# Side-chain replacements in a minibinder against an Oppiidae galectin

Target, a galectin from Oppiidae (possibly a single domain): MSKAKTIFTELLSVSYPSLPFFKWIPEGVNVGTVVYIEGFAPQMCTKFTIDLIDGPDIEERTWKHSDIPFGMCIMFEDKLFIGNTRRDGEWGQPYKEIFTAIRRGDNFQMKIIVEEKYYKVIINGKSIVYQHRMNTDRAKQLRIEGSIVIKRIEFRHGNDYHFTPLDCY

Starting design, a 79-residue minibinder: MPPGRWLEFRTTIRETGRKYIAAVGVIGDDKYFVKVREGNRVYRIYVRDGNFTPLSDDDVDDDLKDAVRAAIEAVKANL

The binder's first strand pairs with the target's N-terminal segment through backbone hydrogen bonds between target Thr6 and Ser15. Alongside it, the binder's helix meets target Lys5 and Ile7, while binder Trp6 and Phe33 reach target Cys168 and Tyr169 at the C-terminus.

All structures and binding effects are computed by a model, and none is measured. Each mutant is built from and compared with the incumbent, the best design up to that point. Replacements always refer to the binder.

## The first strand and its following loop

Mutant 1 combines Glu15Val with Arg37Asn. Loop residue Glu15 lies against target Lys5 and Thr6 and hydrogen-bonds to the latter, whereas Arg37, in the third strand, has no consistent partner. The mutant is a poorer predicted binder. Val15 reaches only target Ala4, the pose shifts, and binder Trp6 and Arg14 lose contacts. Losing the polar attachment may contribute, but the two replacements cannot be separated.

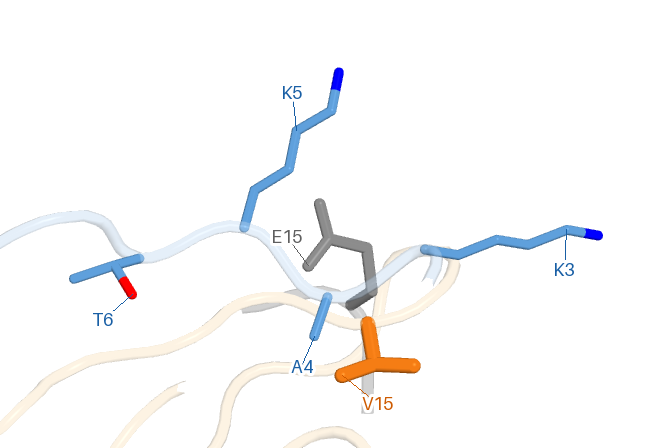
Glu15Val near target Ala4, Lys5 and Thr6, with the old side chain in gray, the new one in orange and target residues in blue. Here and below, any dashes link polar atoms that lie close in one sampled model; only those that persist from model to model count as bonds in the text.

Mutant 2, Phe9Trp, enlarges a first-strand ring that rests on target Glu10 and Leu11. The result is a large predicted loss. The model cannot place the binder reliably, so new contacts cannot be assigned. The indole may be too bulky to fit beside the paired strands.

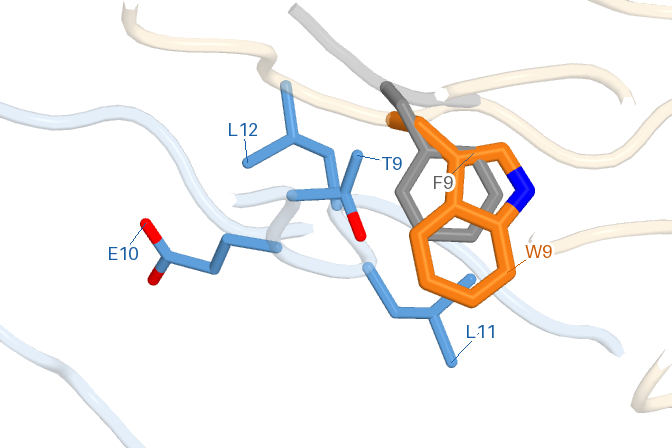
Phe9Trp with target Thr9, Glu10, Leu11 and Leu12.

## The helix near target Thr9

Mutant 3 carries Ala77Arg, at a helix position with no persistent target contact. The replacement is predicted to be tolerated, without benefit. Arg77 only grazes target Thr9, which suggests room for a long side chain but no useful partner in this design.

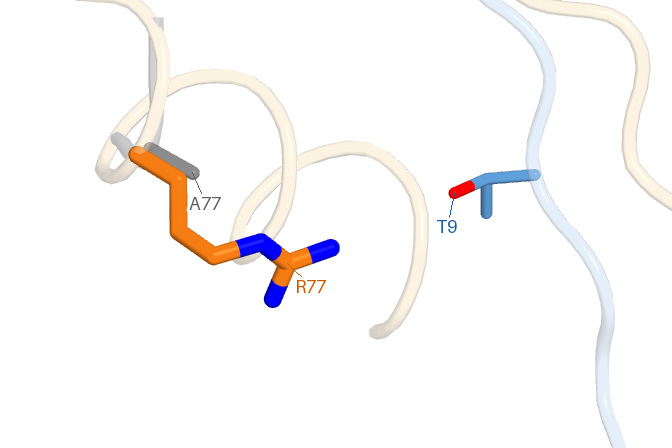
Ala77Arg and target Thr9.

In mutant 4, Ala71Thr alters a helix residue that just brushes target Thr9. Predicted binding is essentially unchanged. Threonine makes the same marginal contact, probably too remote for its hydroxyl to matter, and the starting design remains the incumbent.

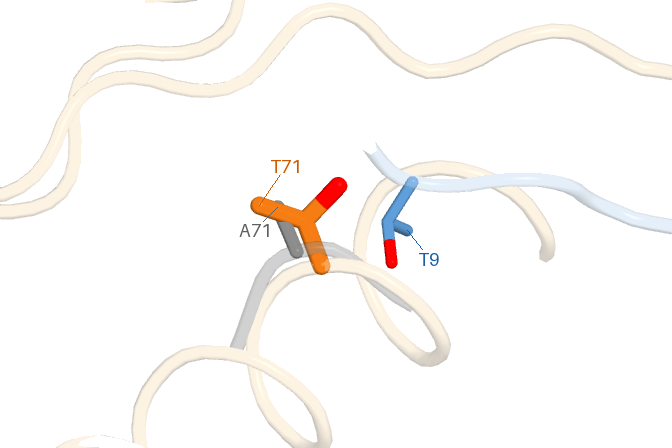
Ala71Thr beside target Thr9.

## The paired strands and the helix end

Mutant 5 is Thr12Val, at a first-strand residue whose backbone hydrogen-bonds to target Phe8. It is predicted to destabilize the complex severely. No dependable binding pose emerges. Valine has nearly the shape of threonine and offers the same backbone groups, so the contacts do not explain the loss.

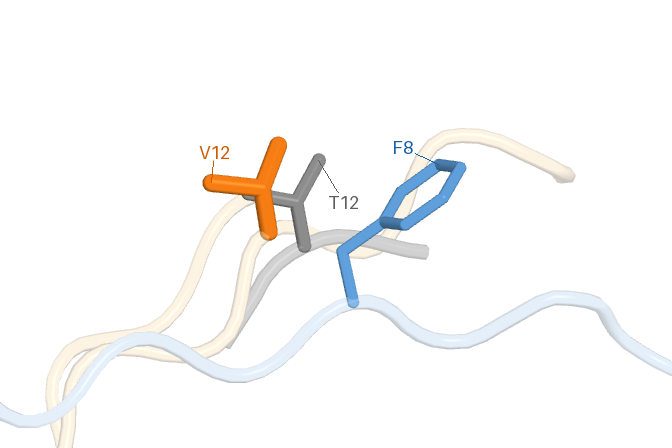
Thr12Val laid onto the earlier design's pose, with target Phe8.

Mutant 6 pairs Arg10Tyr with Ile13Thr in the same strand. Arg10 forms backbone hydrogen bonds and a salt bridge with target Glu10 and lies across target Leu12, while Ile13 contacts target Lys5. By the score, this mutant is far inferior. Its placement is too uncertain to read contacts from. Exchanging a flexible cation for a ring could be responsible, as could making position 13 smaller and more polar.

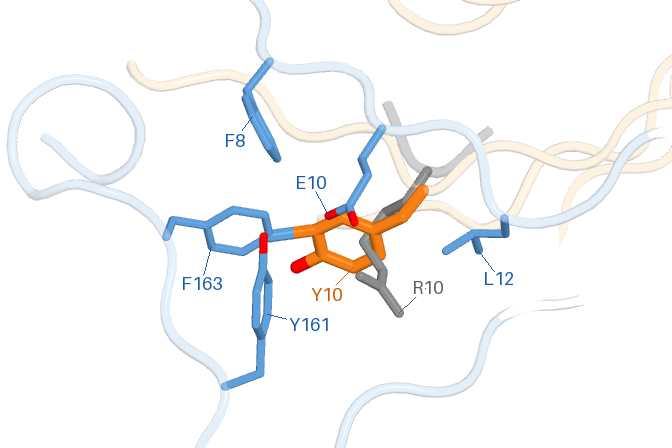
Arg10Tyr with target Phe8, Glu10, Leu12, Tyr161 and Phe163.

Mutant 7, Arg10His, changes only the arginine that contacts target Glu10 and Leu12. It is predicted to be damaging. His10 keeps the backbone pairing and the leucine contact but forms no salt bridge. A short, largely neutral ring plausibly suits the surroundings of the target glutamate less well than a long, positive chain.

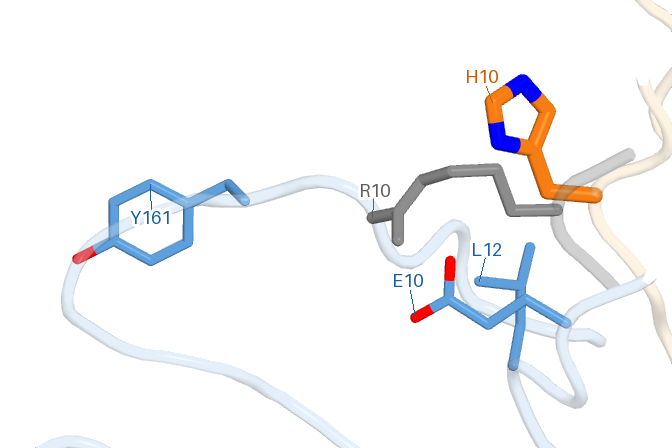
Arg10His with target Glu10, Leu12 and Tyr161.

Mutant 8 joins Thr11Val in the first strand to Asn78Tyr at the helix end. Thr11 sits against target Thr9, and Asn78 scarcely reaches target Leu11. This is a better predicted binder, and it becomes the incumbent. Val11 retains the threonine's contact, and Tyr78 lies against target Leu11 and Phe21, although binder Ile21 loses touch with target Leu12. Covering that hydrophobic patch with a ring is a likely benefit, but the strand-favoring valine may also contribute.

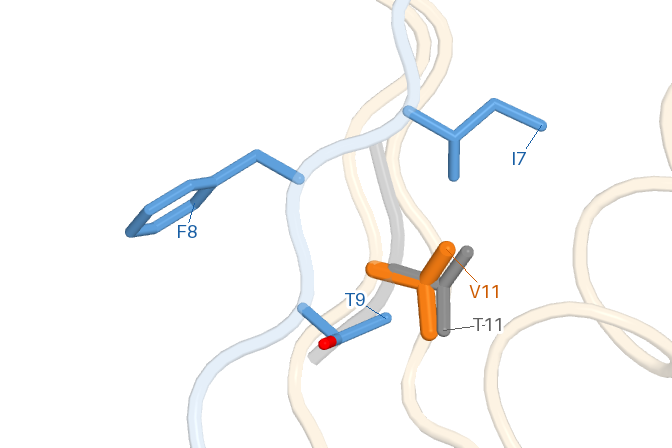
Thr11Val with target Ile7, Phe8 and Thr9.

## The surface around target Leu12 to Val14

Mutant 9 introduces Glu8Lys and Lys35Ile. First-strand Glu8 pairs through its backbone with target Leu12 and Ser13, covers the leucine and hydrogen-bonds to the serine; third-strand Lys35 has no stable contact. The score ranks the mutant level with the incumbent, and it is set aside. Lys8 trades the side-chain bond to Ser13 for one to the backbone of target Thr164, and Ile35 meets target Tyr169. These contacts bring no net advantage.

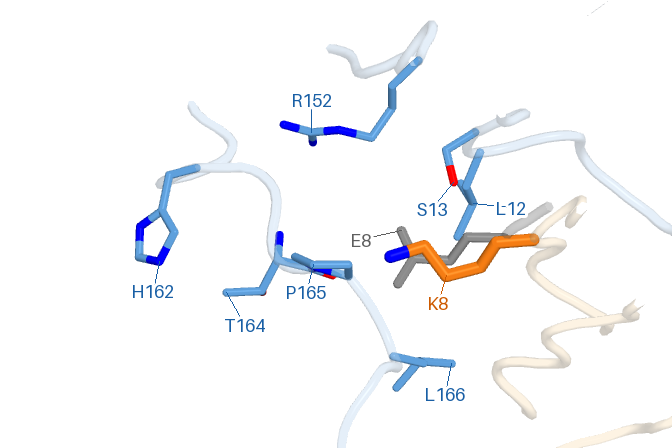
Glu8Lys with target Leu12, Ser13, His162 and Thr164.

Mutant 10, Glu8Ile, changes the same glutamate over target Leu12 and Ser13. The replacement is predicted to stabilize the complex and is carried forward. Ile8 preserves the backbone pairing and presses against both residues, giving up the side-chain hydrogen bond. A β-branched hydrophobic residue probably supports the strand and covers the leucine better than a charged one.

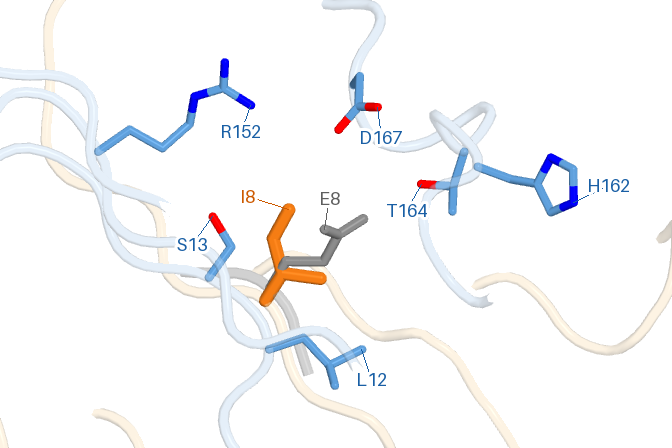
Glu8Ile with target Leu12, Ser13, Arg152 and His162.

Mutant 11 comprises Leu7Ala, Ala23Ile and Ala77Arg. First-strand Leu7 contacts target Leu11 and Val14, while Ala23 in the second strand and Ala77 in the helix have no lasting partners. Together they yield a predicted gain, and all three enter the incumbent. Ala7 keeps only Val14, Ile23 makes no regular target contact, and Arg77 forms a salt bridge with target Glu59. Binder Trp6 also settles against target Ser13, Val14 and Ser15. The smaller residue at 7 may permit closer seating, but no replacement is isolated here, and Ala77Arg alone was neutral in the starting design.

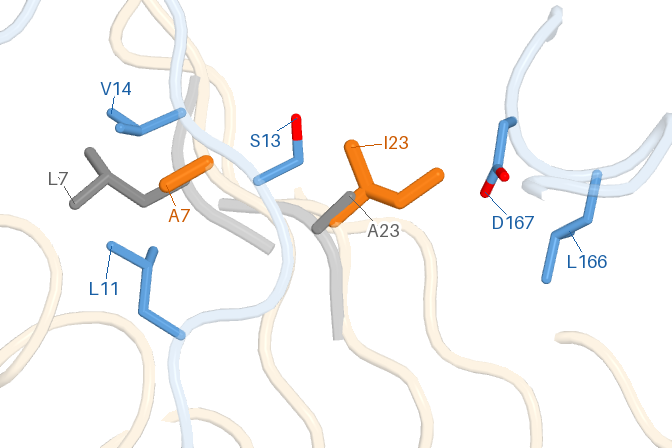
Leu7Ala and Ala23Ile with target Leu11, Ser13, Val14, Leu166 and Asp167.

## The sheet face and the flanks of the strand pair

Mutant 12 contains Thr12Trp, Ile23Met and Arg37Leu. Of the original residues, only Thr12 consistently engages the target, through backbone pairing with Phe8. The set is predicted to be neutral and is not retained. Trp12 keeps the pairing and leans on Phe8, while Met23 reaches target Cys168 and Leu37 reaches target Phe163. Position 12 evidently needs no hydroxyl in this background, which leaves the valine result unexplained.

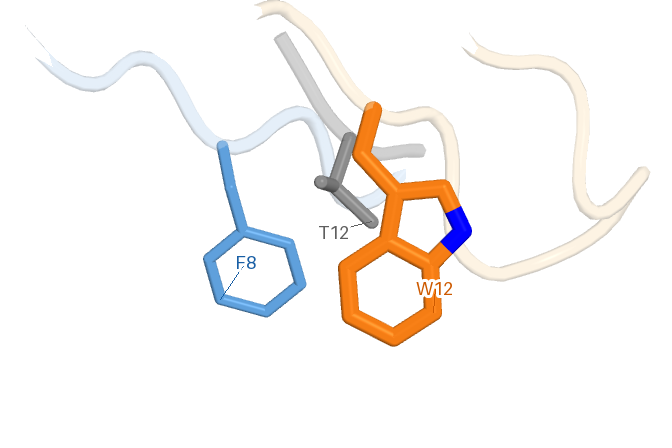
Thr12Trp beside target Phe8.

Mutant 13 brings together Arg5Ile, Asp63Glu and Ala70Leu. Loop residue Arg5 skims target Ser15 and Tyr16; in the helix, Asp63 forms a salt bridge with target Lys5 and Ala70 contacts target Ile7. The combination is inferior by the score. Both helix contacts persist, and Ile5 remains marginal. Binder Trp6 loses its packing against target Ser13 to Ser15 and meets Cys168 instead, while binder Arg10 gains target Tyr161. The larger helix residues may disturb the seating, though the cause is unresolved.

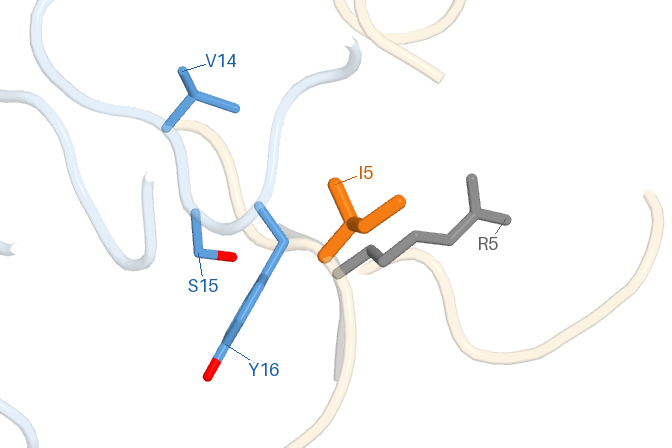
Arg5Ile with target Val14, Ser15 and Tyr16.

Mutant 14, Arg10Lys, returns to the arginine that forms a salt bridge with target Glu10 and covers Leu12. Neither a gain nor a loss is predicted, and arginine stays. Lys10 retains the backbone pairing and the leucine contact without the salt bridge. Since histidine also lacks that bridge yet is a poorer predicted binder, length, flexibility or positive charge probably matters more than the specific ion pair.

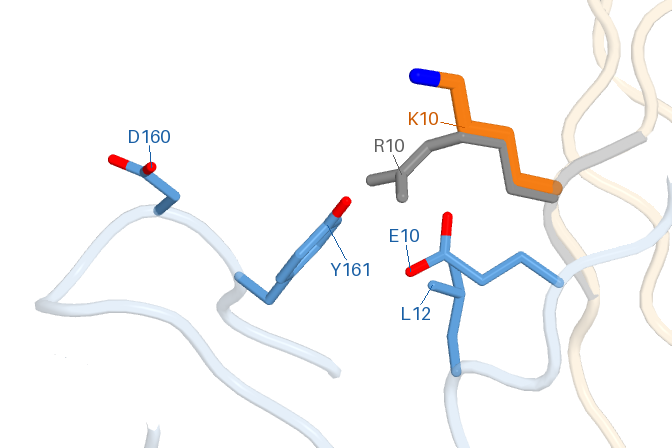
Arg10Lys with target Glu10, Leu12, Asp160 and Tyr161.

## The helix and the ends of the first strand

Mutant 15 consists of Ala7Phe, Arg14Ala and Tyr78Glu. Ala7 touches target Val14, and loop residue Arg14 contacts target Thr6 and Phe8. Tyr78 covers target Leu11 and Phe21 and shares a backbone hydrogen bond with target Ser18. The mutant is predicted to destabilize the complex. Phe7 adds Leu11 and Ala14 keeps the arginine's contacts, but Glu78 leaves the hydrophobic patch for a salt bridge with target Lys23. Binder Ala74 and Leu79 lose target Thr9 and Val14, respectively, despite new contacts elsewhere. Loosening of the helix end is a plausible cause, to which bulk at position 7 may contribute.

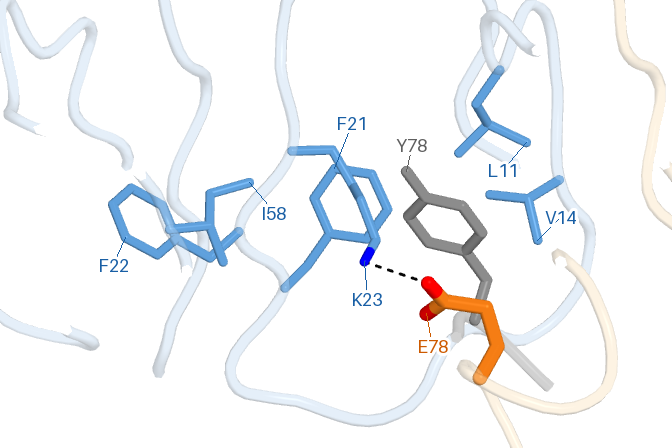
Tyr78Glu with target Leu11, Val14, Phe21 and Lys23.

Mutant 16 combines Ile23Phe, Asp66Glu and Ala74Asp. Ile23 has no regular target partner; in the helix, Asp66 forms a salt bridge with target Lys5 and Ala74 rests on target Thr9. These changes are predicted to be tolerated, with no gain, so the incumbent stands. Phe23 reaches target Cys168 and Asp74 hydrogen-bonds to Thr9, while Glu66 loses the salt bridge. The effects may cancel, or each may be small.

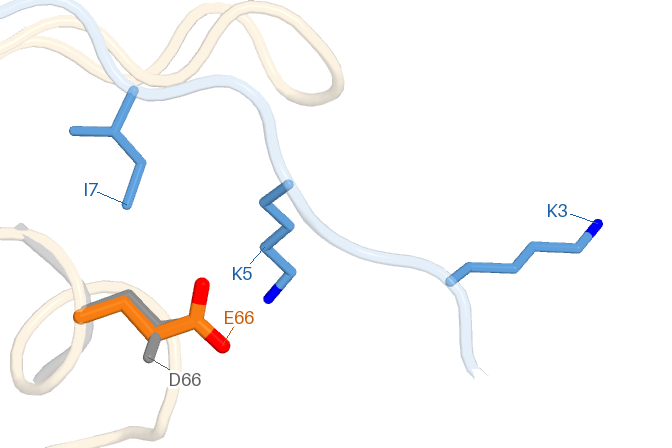
Asp66Glu with target Lys3, Lys5 and Ile7.

Mutant 17 carries Ile13Met and Glu15Ala. Ile13 now only skirts target Lys5 to Ile7, whereas Glu15 contacts target Lys5 and hydrogen-bonds to Thr6. The predicted binding is about equal to the incumbent's, and neither replacement is kept. Met13 lies against target Ile7, and binder Arg14 gains a hydrogen bond to the backbone of target Lys5. Ala15 hardly reaches Thr6, and binder Asp63 and Asp66 lose their salt bridges. These polar contacts thus appear replaceable, so losing Glu15's bonds may not alone explain mutant 1.

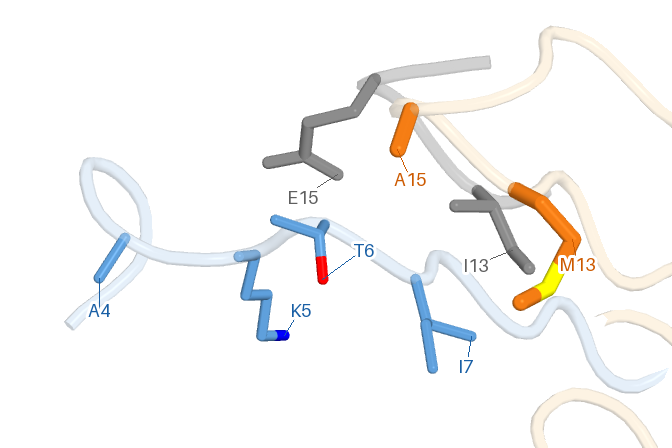
Glu15Ala and Ile13Met with target Ala4, Lys5, Thr6 and Ile7.

## The complete interface

The best design overall is mutant 11, which differs from the start by Leu7Ala, Glu8Ile, Thr11Val, Ala23Ile, Ala77Arg and Asn78Tyr. It is a far better predicted binder than the starting design, and its interface is modelled with confidence.

Final sequence: MPPGRWAIFRVTIRETGRKYIAIVGVIGDDKYFVKVREGNRVYRIYVRDGNFTPLSDDDVDDDLKDAVRAAIEAVKRYL

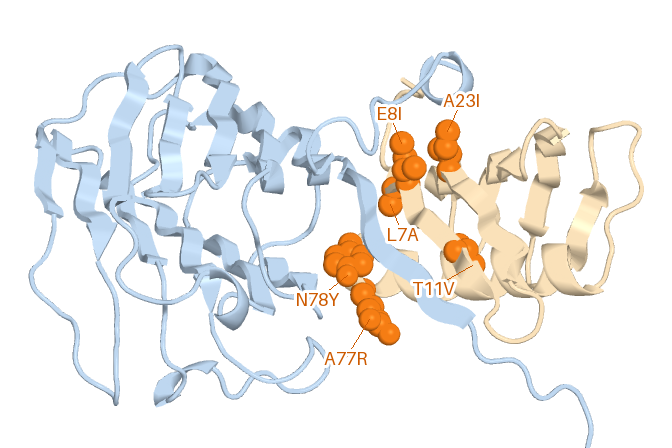
The final complex, with the target in pale blue, the binder in pale orange and side chains that differ from the start as orange spheres.

The predictions favor a binder that pairs a strand with target Thr6 to Ser15 and covers the neighboring hydrophobic surface. The clearest single preference is for isoleucine over glutamate at binder position 8, above target Leu12. Position 9 favors phenylalanine over tryptophan, and position 10 a long, positive side chain near target Glu10.

Other favored features are supported only in combination: Tyr78 on target Leu11 and Phe21, with Val11 against target Thr9; and a small Ala7, with Ile23 and with Arg77 facing target Glu59. Binder Trp6 lies along target Ser13 to Ser15 in the best design, although it is never itself varied.

The predictions argue against Trp9, Val12 and ring side chains at position 10, and more tentatively against exchanging Tyr78 for an acid. Polar contacts around target Lys5 and Thr6 appear negotiable, and extra contacts with the target's C-terminal tail bring no predicted advantage in the combinations tried.